A phenylalanine on a β-strand of DsrB, a protein from Pantoea, sits amid the aromatic and aliphatic side chains that this 83-residue minibinder is modelled to cover. None of the binders here has been made or assayed, so all structures and effects on binding are predictions.

Target sequence: MQAGERVTVKTDGGPRRAGKLLAVEPFNEGTMYLVALEDYPLGIWFFNESDHAEGVFVEPESTG

Starting binder: GPPEMSLKELEALAREVAKEEGVEALITPDIKRIEPSYPGGVVIYLPDGRVIIITEDYRIRMPESMRKMLIKALRIAAERARQ

In silico complex, binder last:
Amino acid sequence: MQAGERVTVKTDGGPRRAGKLLAVEPFNEGTMYLVALEDYPLGIWFFNESDHAEGVFVEPESTG
Amino acid sequence: GPPEMSLKELEALAREVAKEEGVEALITPDIKRIEPSYPGGVVIYLPDGRVIIITEDYRIRMPESMRKMLIKALRIAAERARQ
Repeated sequence: MQAGERVTVKTDGGPRRAGKLLAVEPFNEGTMYLVALEDYPLGIWFFNESDHAEGVFVEPESTG
Repeated sequence: GPPEMSLKELEALAREVAKEEGVEALITPDIKRIEPSYPGGVVIYLPDGRVIIITEDYRIRMPESMRKMLIKALRIAAERARQ
């Protein structure tokens, strides 16, 4: 995934939310993402995609 | 492995980074106003109305990586405010 791509994100308590990937920062134990969500466009959400028991938080929007 | 950064440590890091970047910000642990289902986190309110949201579940054991992403988030917010 690269900055500028459309993504969906998992949040607590609801369906996945659509957004745009603003930044990607890989590190030894995973990847950090910054996302602007369509339903909250002034928000910049930090996602840490590392060792989570709950699965993948950030996926490309076209992932079916 | 290294311990996770506490919410107080994350809030302090956010204040430090905002000061270093010269950004006026209101930083608060009150994430429930934005995402009521989350147990905790840090919210950074910026002058143009943009908000950076970090939930407790996304805390990281790597403080330098978190600092880098906070700087990046502040700079992206500034860039988007000019659009």

In the starting model, the binder's third strand pairs with the target backbone at L42, I44 and that phenylalanine, F46. Its second helix lies across target L22, E25, L34 and F46. Each variant is compared with the parent sequence, the best design up to that point.

The first variant is R50→Y/D57→N. Binder R50, on the third strand, rests against target L42, while binder D57 lies in a loop near the like-charged target D12. The pair is predicted to be beneficial and enters the parent sequence. Y50 keeps the L42 contact, and N57 meets target F57. Relief of charge repulsion is a plausible reason, although either change could contribute.

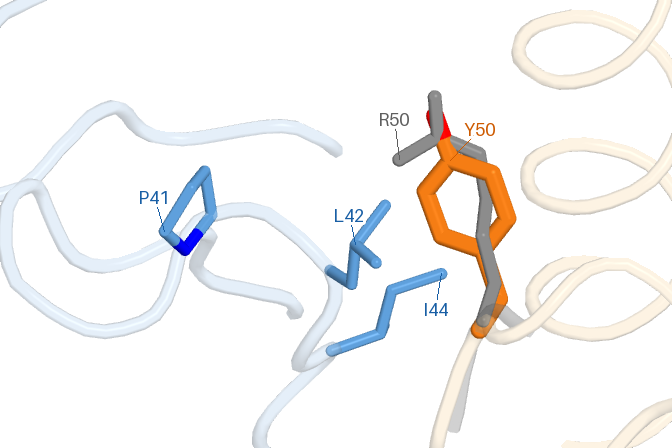
R50→Y beside target P41, L42 and I44, with the old side chain gray, the new one orange and target residues blue. Each close-up shows one of several predicted models, with close polar atoms joined by dashes; the text goes by what most predictions agree on, which may be fewer bonds.

Y50→E/A77→N replaces the tyrosine on target L42 and a second-helix alanine that grazes target I44. This variant is expected to reduce affinity and is set aside. Both new side chains make only glancing contact. Glutamate probably covers a leucine less well than an aromatic ring does, and asparagine tends to suit helices less than alanine.

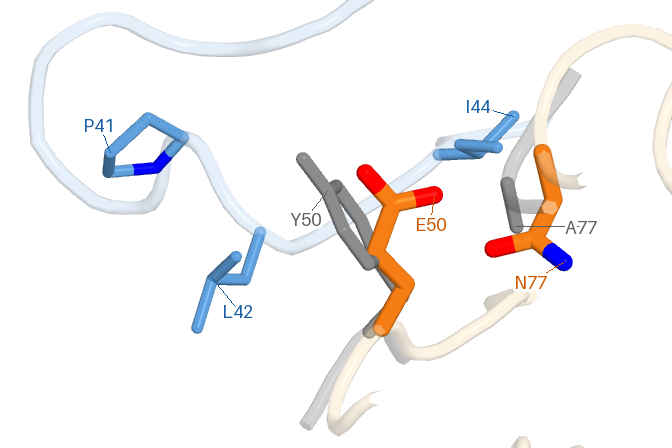
Y50→E/A77→N with target P41, L42 and I44.

Y50→K/R59→Y exchanges the same tyrosine along with a loop arginine at the fringe of target N48. The combination is predicted to be deleterious. K50 still reaches L42, and Y59 hydrogen-bonds to N48 through its backbone, so the contacts offer no clear explanation.

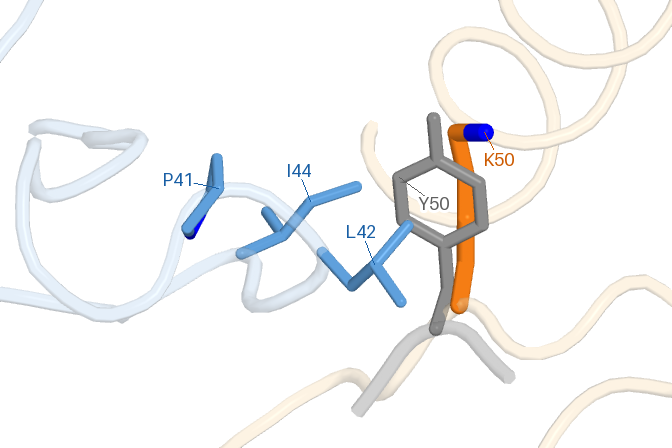
Y50→K with target P41, L42 and I44.

Y38→W/I76→Y enlarges two binder residues. Loop residue Y38 touches target T11 and D12 and hydrogen-bonds to the T11 backbone, while helical I76 leans on target L22. The changes are predicted to destabilize the complex. Y76 adds a contact with target I44, but W38 retains only the packing against T11. Losing the hydrogen bond may outweigh the added hydrophobic surface.

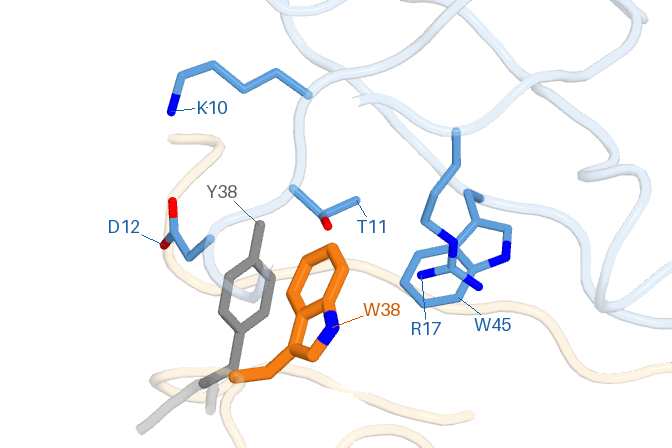
Y38→W among target K10, T11, D12, R17 and W45.

In I54→Q/R59→S, the binder gives up a third-strand isoleucine lying against target F46 and the arginine near target N48. Affinity is expected to fall sharply. Q54 only brushes target T11 and W45, and although the S59 backbone bonds to N48, the binder shifts and its V51 no longer pairs with target L42 and I44. The strand may need a nonpolar anchor to stay seated.

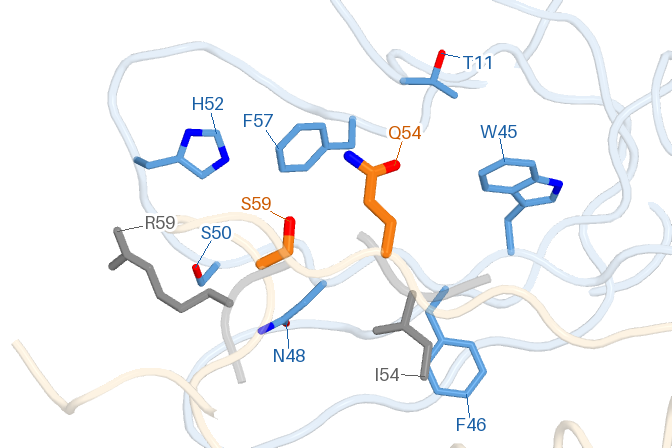
I54→Q/R59→S with nearby target residues, including T11, W45, F46 and N48.

I54→Q now appears alone, replacing the same neighbor of target F46. It is predicted to be strongly deleterious, and no reliable bound arrangement emerges. The glutamine is therefore enough to do the damage, probably because a polar amide cannot replace isoleucine against the aromatic ring.

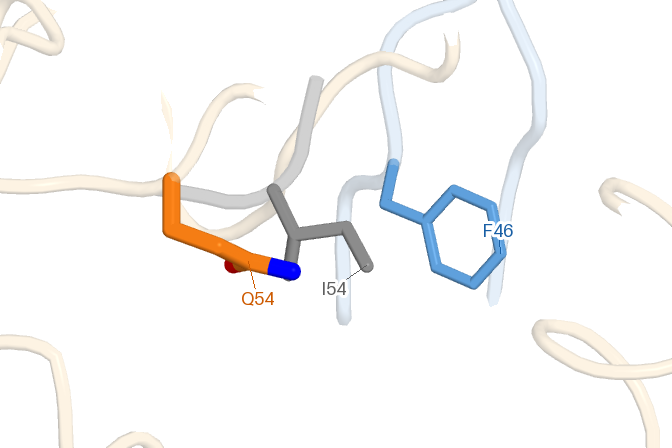
I54→Q beside target F46, with the variant laid onto the pose of the parent sequence.

I60→G/R80→S shortens two lightly engaged residues, one in a loop near target N48 and one on the second helix near target L22, A36 and P41. The variant is expected to enhance affinity and becomes the parent sequence. Neither new residue makes much contact, but binder Y58 gains a backbone hydrogen bond with N48, and binder M62 and S65 bond to target E29. Glycine may let the loop settle closer, though its effect is not separated from that of S80.

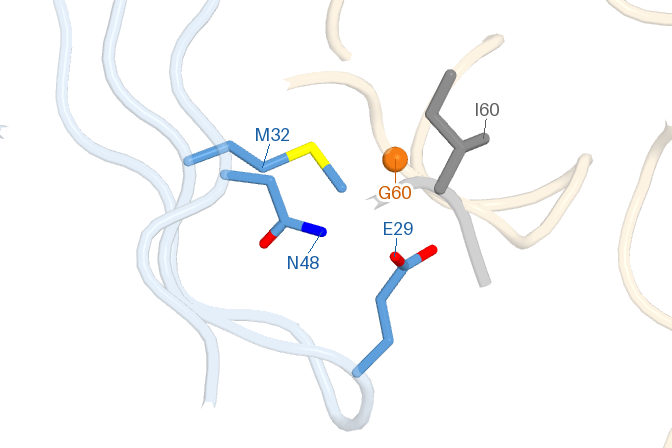
I60→G near target E29, M32 and N48.

I53→A trims a third-strand residue that nestles against target Y40, G43 and W45 while its backbone pairs with I44 and F46. The change is predicted to destabilize the complex greatly. Alanine preserves the backbone bonds and a W45 contact but loses Y40 and G43. Strand pairing apparently needs the support of a side chain that fills this aromatic patch.

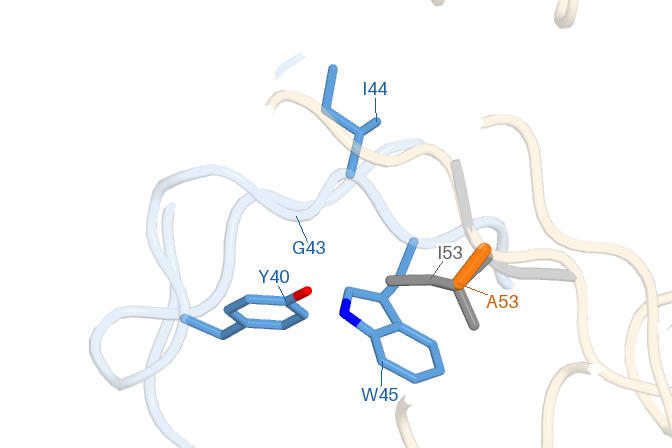
I53→A with target Y40, G43, I44 and W45.

A77→L lengthens the helical alanine that just reaches target I44. It is expected to reduce affinity substantially. Leucine does engage I44, but binder I34, I52 and M69 lose their respective contacts with target W45, F46 and L34. The extra bulk may wedge the surfaces apart, so that one local gain costs several contacts elsewhere.

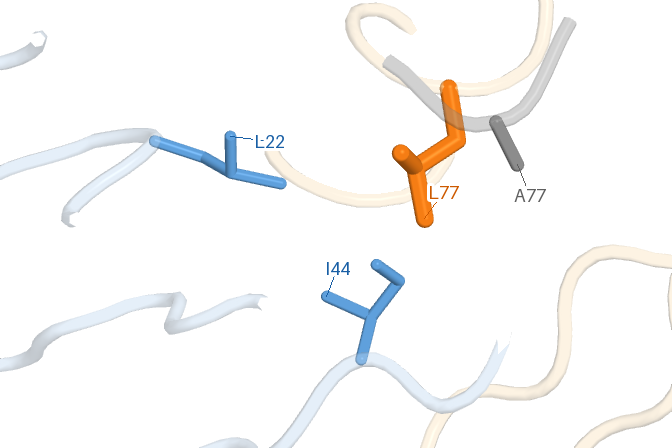
A77→L beside target L22 and I44.

Y50→S/V51→K alters adjacent strand residues: Y50 now covers target L42 and I44, and V51 pairs with their backbone. The variant is predicted to be highly deleterious. S50 touches only L42, while K51 keeps the pairing and hydrogen-bonds to target Y40. Farther away, binder Y58 loses its bonds to target K10 and N48. Reduced hydrophobic cover and the loss of a strand-favoring valine could both be responsible.

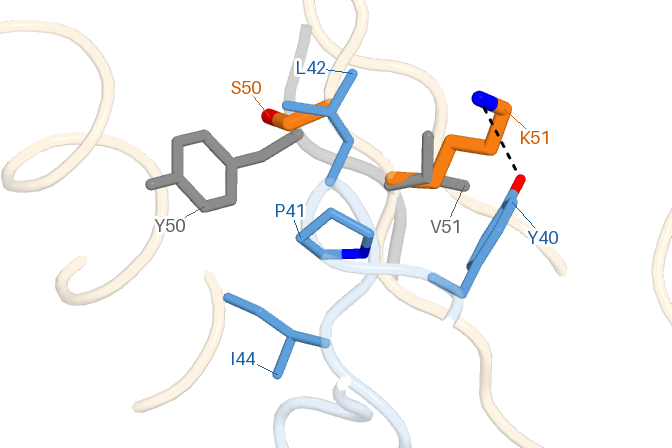
Y50→S/V51→K with target Y40, P41, L42 and I44.

G49→M/T55→D also falls on the third strand, where G49 skims target L42 and T55 rests on target W45. A large drop in affinity is predicted. Methionine adds little contact, D55 leaves W45, and binder Y58 again loses its bonds to target K10 and N48. An acidic group may be poorly tolerated beside the tryptophan, but the methionine cannot be excluded as a cause.

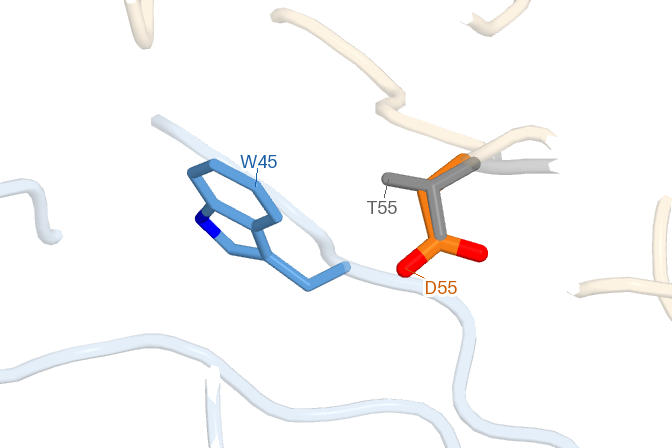
T55→D next to target W45.

I52→E swaps a strand isoleucine in contact with target F46 for glutamate. The change is predicted to be severely destabilizing, and the binder cannot be placed on the target with confidence. Burying a charge against the phenylalanine would likely cost hydration with nothing to compensate.

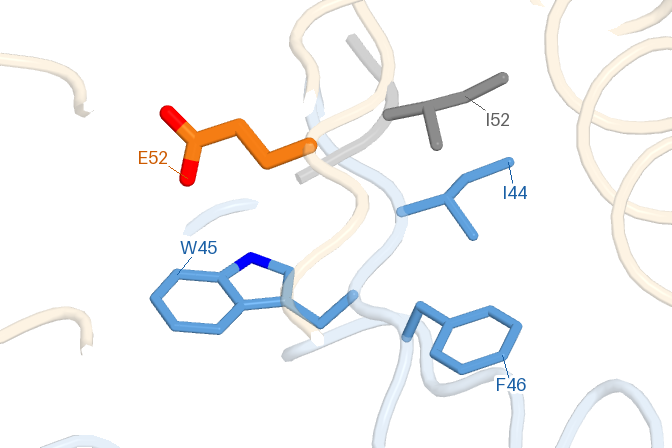
I52→E with target I44, W45 and F46.

Y58→K replaces a loop tyrosine that touches target K10, T11, F47 and F57 and hydrogen-bonds to the backbones of K10 and N48. It is predicted to stabilize the complex and is carried forward. Lysine keeps F47, F57 and the N48 bond while giving up K10 and T11. The contacts alone do not explain the gain, though a positive charge may suit a region bordered by target D12 and E54.

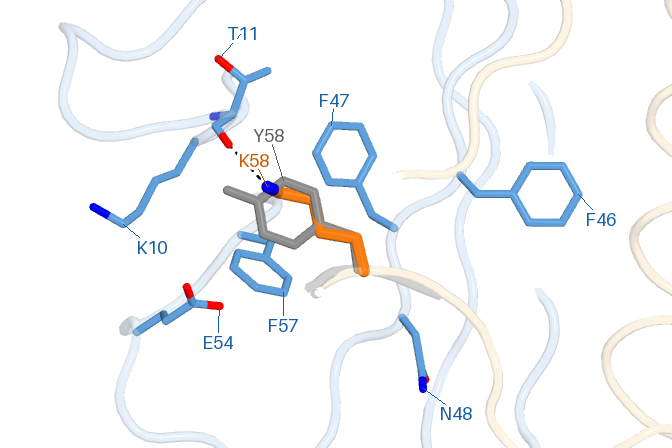
Y58→K among target K10, T11, F46, F47, N48, E54 and F57.

N57→D restores the starting aspartate where asparagine now touches and hydrogen-bonds to target E54. This is expected to reduce affinity markedly. D57 has no lasting partner, and binder K58 loses its backbone bond to target N48. The two side chains are nearly the same size, which points to chemistry: an amide can donate a hydrogen bond to glutamate, whereas a carboxylate repels it.

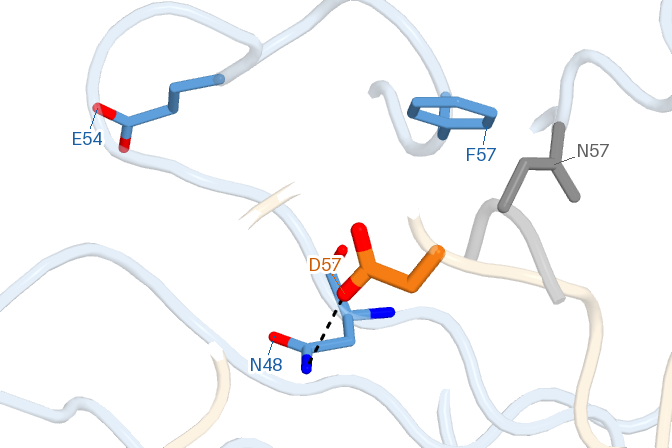
N57→D near target N48, E54 and F57.

N57→D/K72→E combines that change opposite target E54 with a charge reversal on the second helix, where K72 forms a salt bridge with target E25 and lies along A23 and L34. The pair is predicted to be deleterious. D57 now touches target N48, and E72 keeps only L34. Both changes plausibly set acid against acid, although the contacts leave unexplained why the penalty is smaller than for N57→D alone.

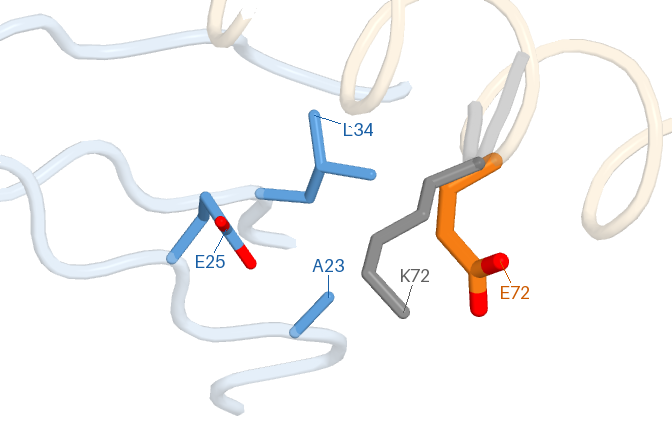
K72→E with target A23, E25 and L34.

Y50→Q/K58→Y replaces the ring over target L42 and I44 and the lysine that contacts target F47, N48 and F57. The variant is expected to reduce affinity, so the parent sequence stands. Q50 scarcely reaches L42 and I44, and Y58 only grazes N48. The result agrees with the earlier preference for lysine at 58, and thinner packing at 50 may add to the loss.

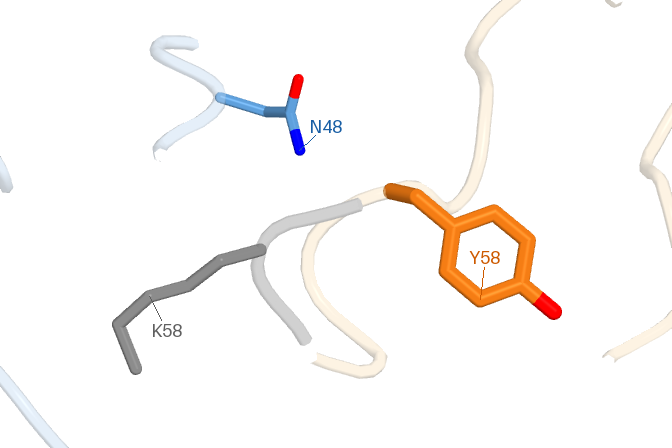
K58→Y beside target N48, with the earlier binder laid onto the new pose.

The best design overall carries R50→Y/D57→N/Y58→K/I60→G/R80→S. Its interface is modelled with confidence, and it is predicted to bind far better than the starting binder.

Final binder: GPPEMSLKELEALAREVAKEEGVEALITPDIKRIEPSYPGGVVIYLPDGYVIIITENKRGRMPESMRKMLIKALRIAAESARQ

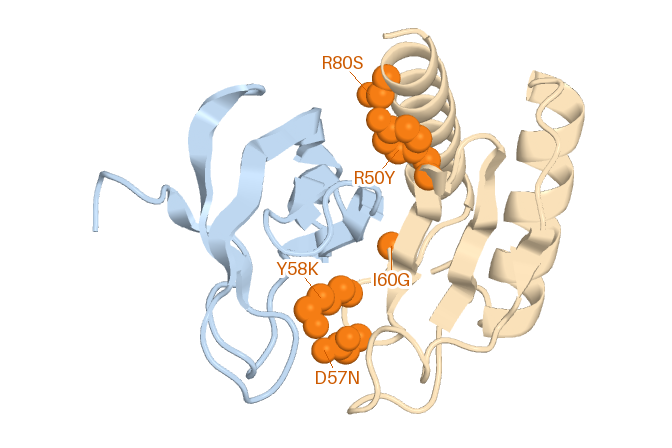
The final complex, with the target pale blue, the binder pale orange and side chains that differ from the start as orange spheres.

The predictions favor a binder that pairs a strand with target L42, I44 and F46 through positions 51 and 53 and backs that pairing with hydrophobic side chains. Binder I52 and I54 lie against target F46, and binder I53 fills the space by target Y40 and W45. Tyrosine appears to suit binder position 50, though it is never changed alone. In the following loop, the models prefer a neutral hydrogen-bond donor at 57, lysine over tyrosine at 58, and glycine at 60 together with serine at 80 on the helix. That helix does best with a small residue at 77 and, probably, a positive charge at 72 facing target E25. The changes to avoid are polar or charged replacements against target F46, a shortened side chain at binder 53, added bulk at binder 77, and acidic residues opposite the target's own carboxylates.